Nanobody variants against a UspA domain protein

The nanobody covers a patch of the UspA domain protein from Desulfurococcaceae where helices meet loops and a little strand, and where nonpolar side chains lie among polar and charged ones. Every statement about binding here rests on computed assessments of predicted structures, with nothing measured.

Target sequence: MAYKEAPTYEISFMFRRILVPIDGSENSLKALDLAADLAKHYGSHVTVIFAKPKGYNADFKPLEKARKRIENKGIDAEFKELEFDPAENSTAGKILEEIVNGNYDLVVMGARGRTLSSEITIGSKALSIASNSPVTVIIVR

Starting nanobody: QLQLVESGGGLVQAGGSMRLSCAASRNIADYAVGWHRQAPGKQRELVAKILRTYTFYADSVKGRFTISRDNTKNTVYLQMNSLKVEDTAVYYCAANLPGSPKDYWGQGTQVTVSS

In silico complex, binder last:
Amino acid sequence: MAYKEAPTYEISFMFRRILVPIDGSENSLKALDLAADLAKHYGSHVTVIFAKPKGYNADFKPLEKARKRIENKGIDAEFKELEFDPAENSTAGKILEEIVNGNYDLVVMGARGRTLSSEITIGSKALSIASNSPVTVIIVR
Amino acid sequence: QLQLVESGGGLVQAGGSMRLSCAASRNIADYAVGWHRQAPGKQRELVAKILRTYTFYADSVKGRFTISRDNTKNTVYLQMNSLKVEDTAVYYCAANLPGSPKDYWGQGTQVTVSS
């Protein structure tokens, strides 16, 4: 790897590659905002994912919302759709597979999904990932 | 520097089993470790990966292959059952710290599955 493209003091040895699962909810987009701020500070690459169950109707377009949310922030980001069969896997399961398969040292995600009441502080998806992730997780409220 | 040495490859009949080992020169408990394979004329593909206790498998090997690790021996294993001719390839062990741009690769071990 060539190190001449960026000064080493601008690249953190931690938080180099950040995974941000989103679902289009405001809480997931707030998590993306934090990840973008971290990426500006640490020079991180951000991978934004939507775990899409087969048969998902695209009218909602979560990745387009995410792209617009951070388009003017000048960070190094990519956007990926990860399709799965809901009969064989779950959204949390698909995200955990990506964590293991990919090369990430941080996951930043929202505490709640699209439909949680204000009385529920951590949704089942976020709890499952925080409990089971082999890498550091930040849960954004 | 981390060094990885694969062993356990060879010739096996279809339907048979084989276990590959990837011995590391130092502690790899925090490393993501994977097995990749490359058949003649094909691109190298990820077969299985382990990070701590979590595993990933390519669809083509799910239910037949099992990745595991023994951190006291700095070794990762690939148990291959119900082998098919299509599994014939050179198998490579690879490791990296999560987030690091540096990947470490072994030299590869040949697995040949005969009909």

Numbering is sequential along each chain and follows no antibody scheme. Each step mutates the current lead, initially the starting nanobody.

Step 1. K49->S, in the binder's CDR2, appears in the prediction to impair binding severely. The lysine lies against target V100 and hydrogen-bonds to the backbone of target N101. Serine is probably too short to do either, and the variant has no reliable placement on the target.

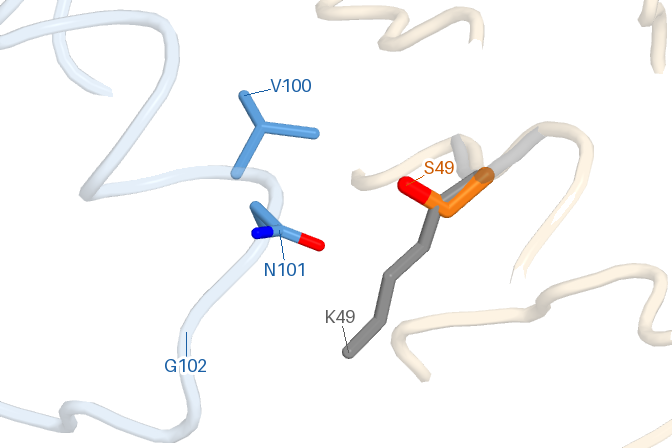
K49->S overlaid on the earlier pose near target V100 and N101, with the old side chain gray, the new one orange and target residues blue. In every panel, a dashed line is a polar contact in that particular model; the text goes by what most predictions agree on, which may be fewer bonds.

Step 2. The binder with K49->Y is predicted to underperform the current lead by a wide margin. Its docking is uncertain. Tyrosine has more reach than serine, but a rigid ring seems a poor substitute for a flexible chain that brings an amine to the target backbone.

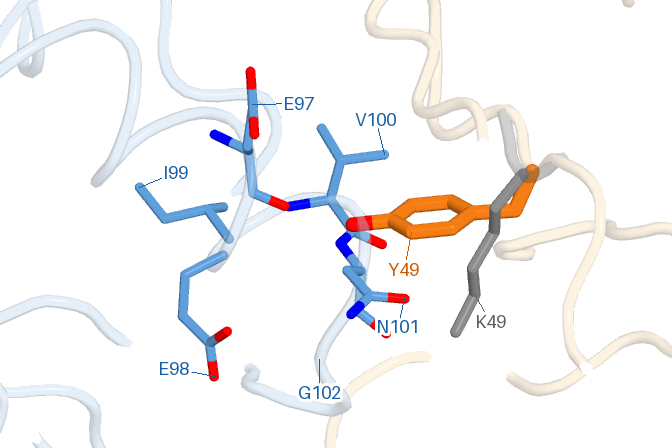
K49->Y overlaid on the earlier pose, with target residues E97 through G102.

Step 3. The mutation is R52->F in CDR2, and the result is modelled as a far looser binder. Arginine rests against target P134 and hydrogen-bonds to its backbone. Phenylalanine offers bulk without a donor, which may be why no convincing complex emerges.

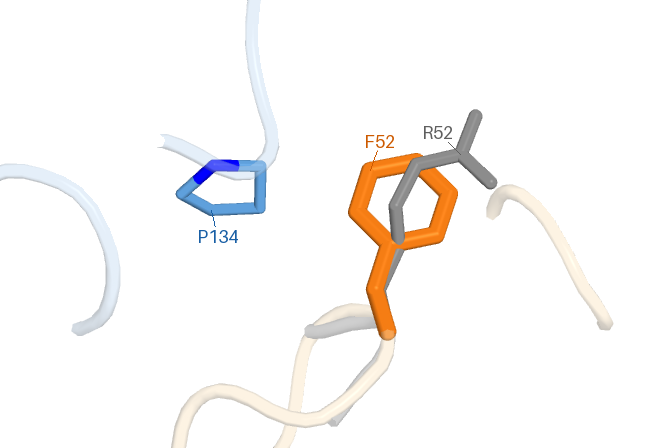
R52->F placed on the earlier pose beside target P134.

Step 4. In CDR3, G99->N sharply reduces predicted binding. The glycine backbone hydrogen-bonds to target N103. An added side chain could crowd this close approach or change the loop's turn, though the variant's position is too uncertain to tell.

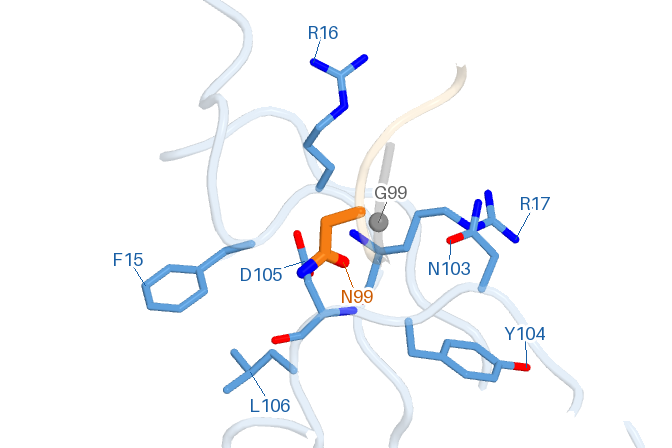
G99->N overlaid on the earlier pose near target R17, N103, Y104 and D105.

Step 5. S100->Q, next along CDR3, appears to impair modelled binding greatly. Serine also bonds to target N103 through its backbone, and with glutamine no dependable arrangement is found. Since glutamine has the same backbone atoms, the cost may come from a change in loop shape.

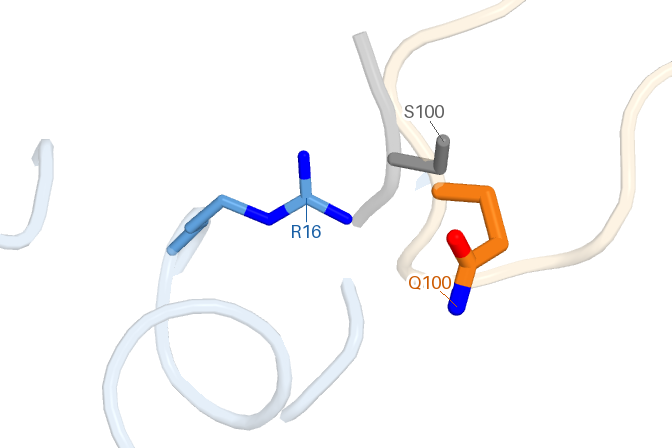
S100->Q shown with target R16.

Step 6. The binder with P101->G in CDR3 is predicted to underperform the current lead. Proline sits against target R16, while the glycine variant has no well-defined fit. Removing the ring plausibly costs both contact surface and loop stiffness.

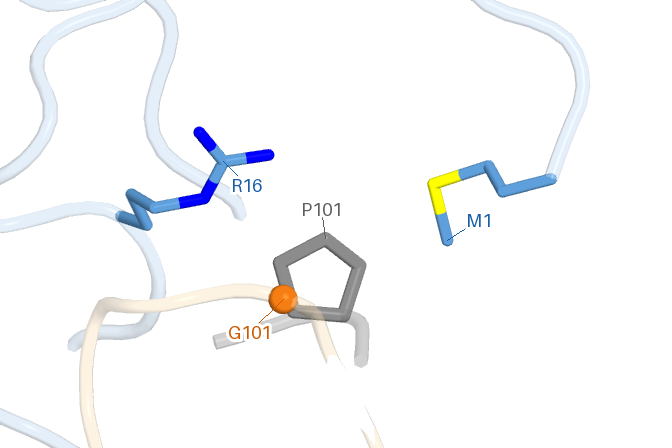
P101->G placed on the earlier pose with target M1 and R16.

Step 7. P101->R is under evaluation, and the result is computed to bind about as tightly as the current lead. Proline's contact with target R16 gives way to a positive charge near the likewise positive target R17, while binder P98 gains contact with target D105. These effects may offset each other. Proline is retained.

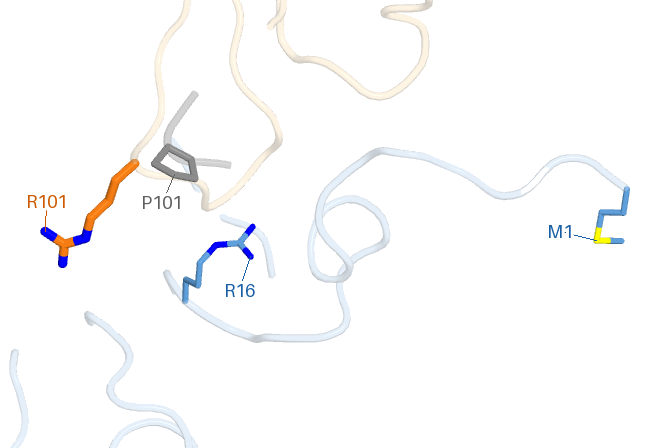
P101->R shown with target M1 and R16.

Step 8. In this binder, G99->D greatly reduces expected binding. No trustworthy complex remains to show the backbone bond to target N103. With neutral asparagine and charged aspartate faring alike, the likelier problem is the presence of a side chain.

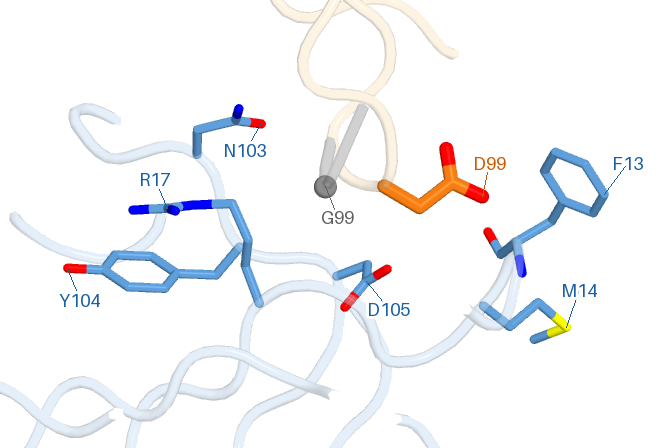
G99->D overlaid on the earlier pose near target R17, N103 and D105.

Step 9. P98->E, also in CDR3, appears to impair predicted binding badly. Proline touches target V135, whereas the glutamate variant cannot be placed with confidence. A flexible, charged residue probably suits that nonpolar neighbour poorly and braces the loop less well.

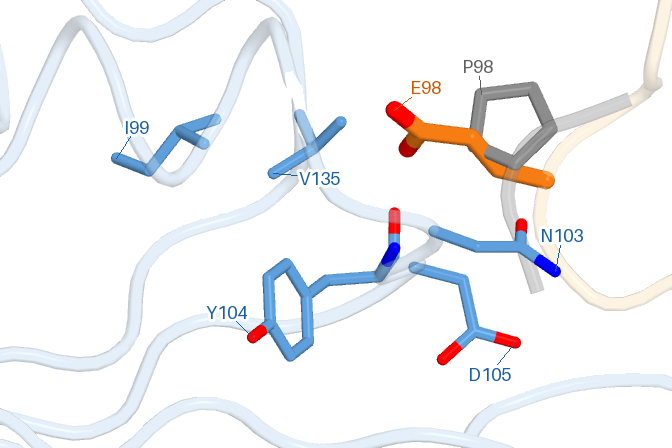
P98->E placed on the earlier pose near target D105 and V135.

Step 10. The binder with L51->V in CDR2 falls far short of the current lead in predicted binding. Leucine meets the ring of target P134. Valine is also nonpolar but a carbon shorter, and lost reach may explain why the variant finds no settled position.

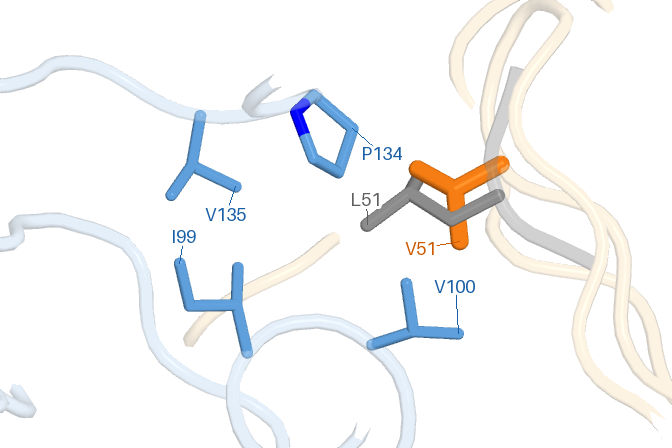
L51->V shown with target I99, V100, P134 and V135.

Step 11. The mutation is R52->I, and the outcome is a far looser predicted binder. Its placement is unresolved. Like phenylalanine, isoleucine cannot donate a side-chain hydrogen bond to the backbone of target P134, suggesting that arginine's length or polar tip matters.

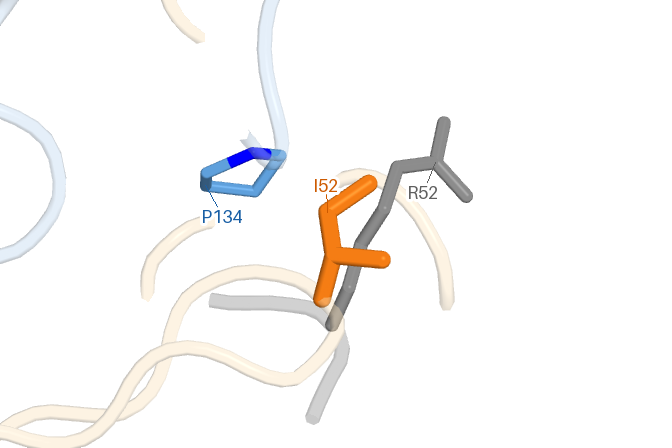
R52->I overlaid on the earlier pose beside target P134.

Step 12. Here L51->W strongly reduces computed binding. Leucine's fit against target P134 gives way to an uncertain complex. The indole is probably too bulky, which together with the valine result points to a narrow preference for size and shape.

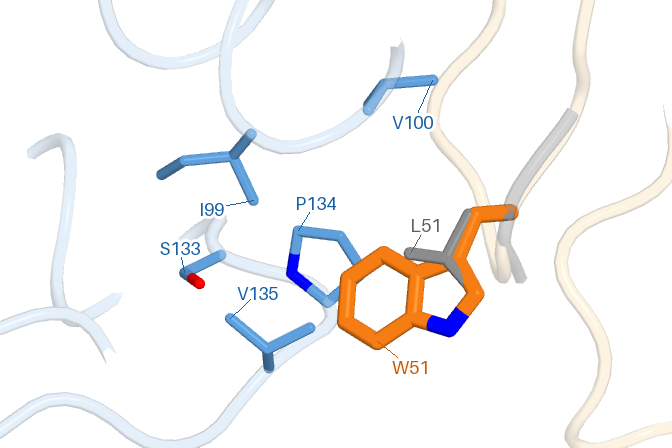
L51->W placed on the earlier pose near target I99, V100 and P134.

Step 13. T55->V, in CDR2, appears to improve predicted binding. Neither residue makes a persistent contact with the target, and binder P98 loses its contact with target V135, so the contacts do not explain the gain. Exchanging a hydroxyl for a methyl may act through the nanobody's own structure. This variant becomes the current lead.

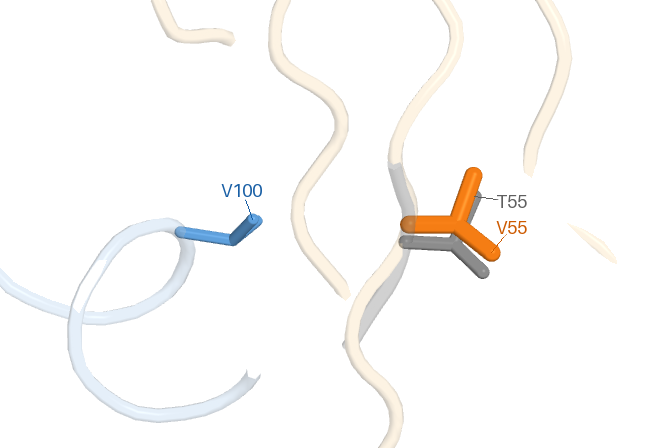
T55->V shown with target V100.

Step 14. The binder with K49->H is predicted to trail the current lead by a long way. No clear binding arrangement replaces lysine's contacts with target V100 and N101. Histidine, like serine and tyrosine, lacks the long, flexible, positively charged chain that this site seems to favor.

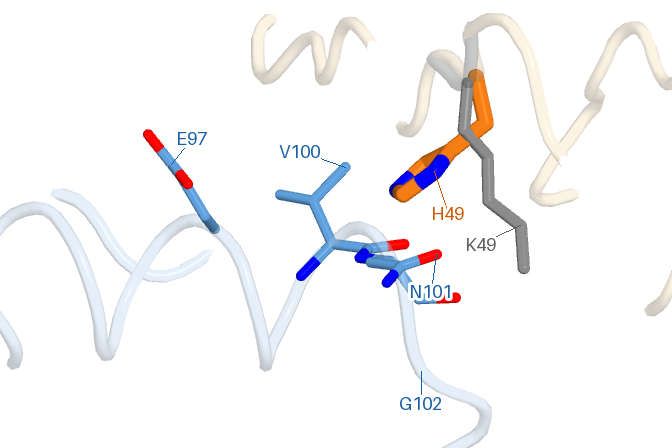
K49->H overlaid on the earlier pose near target E97, V100 and N101.

Step 15. F56->L in CDR2 is under evaluation, and the result is modelled as a tighter binder than the current lead. Phenylalanine lies against target E97 and N101. Leucine keeps both and also meets target V100, so its smaller, branched shape may sit better along the helix. The mutation is carried forward with T55->V.

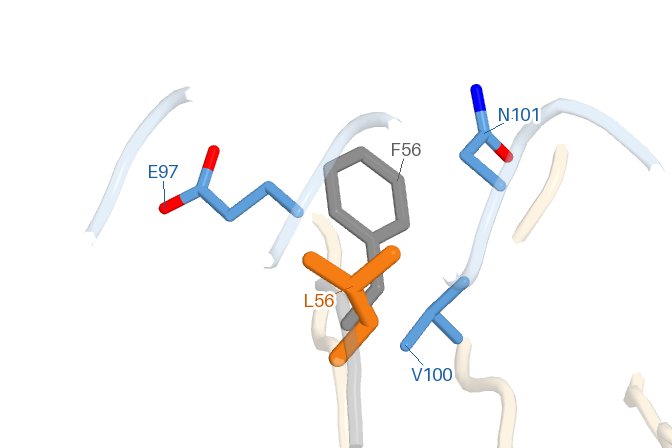
F56->L shown with target E97, V100 and N101.

Step 16. In CDR2, Y54->V boosts predicted binding. In the current lead, tyrosine touches target L96 and V100, and valine holds these while adding target P134. Binder L51 gains contact with target V100 as binder L56 loses it. In CDR3, P98 returns to target V135, and G99 adds a backbone-to-backbone hydrogen bond with target N103. A compact nonpolar residue may let both loops settle closer. This variant becomes the current lead.

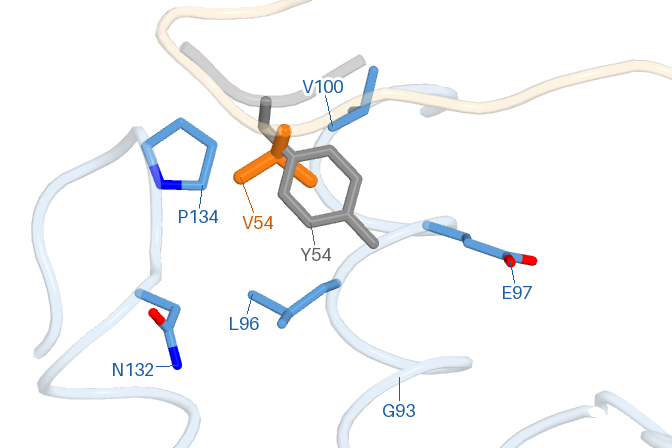
Y54->V shown with target L96, V100, N132 and P134.

Step 17. L51->W, now made on this lead, appears to impair modelled binding severely. Leucine here touches both target V100 and P134, and the tryptophan variant again lacks a credible placement. The smaller side chains at binder positions 54 and 56 apparently do not make room for an indole, and leucine stays.

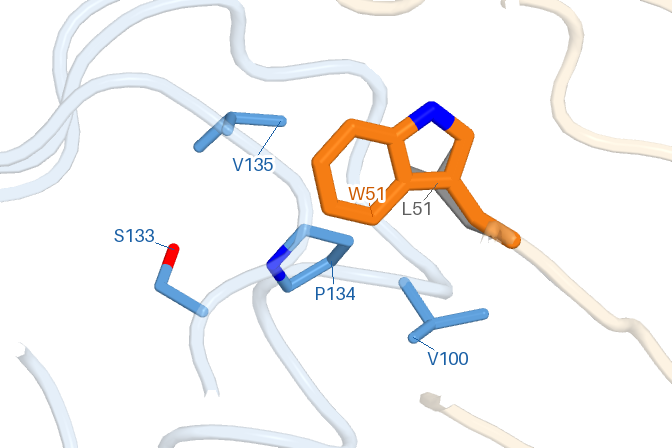
L51->W overlaid on the earlier pose near target V100, S133, P134 and V135.

The best design overall is that of step 16, T55->V/F56->L/Y54->V. It is predicted to bind far better than the start, and its interface is modelled with confidence.

Final sequence: QLQLVESGGGLVQAGGSMRLSCAASRNIADYAVGWHRQAPGKQRELVAKILRTVVLYADSVKGRFTISRDNTKNTVYLQMNSLKVEDTAVYYCAANLPGSPKDYWGQGTQVTVSS

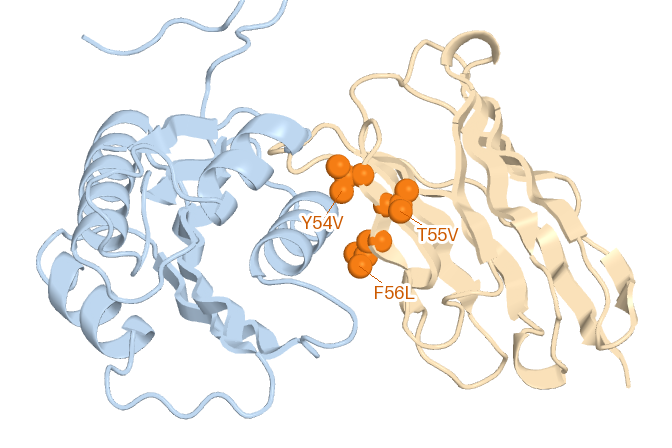
The whole final complex, with the target pale blue, the binder pale orange and the changed side chains V54, V55 and L56 as orange spheres.

The predictions favor a binder that covers target L96, V100 and P134 with modest aliphatic side chains from CDR2: leucine at 51, where both valine and tryptophan fare much worse, and valine over tyrosine at 54. Leucine is preferred to phenylalanine at binder position 56, against target E97 and N101, and valine helps at 55 without a lasting contact. Beside these, the predictions favor long, basic side chains, with binder K49 bonding to the backbone of target V100 and N101 and binder R52 resting on target P134, although the arginine's initial hydrogen bond is absent from the final model.

In CDR3, they favor hydrogen bonds to target N103 from binder N96 and the backbones of G99 and S100, with binder P98 against target D105 and V135. Binder position 101 accepts proline or arginine but does worse with glycine. The changes to avoid in the binder are short or ring-shaped residues at 49, nonpolar replacements at 52, glutamate at 98, a side chain at 99 and glutamine at 100.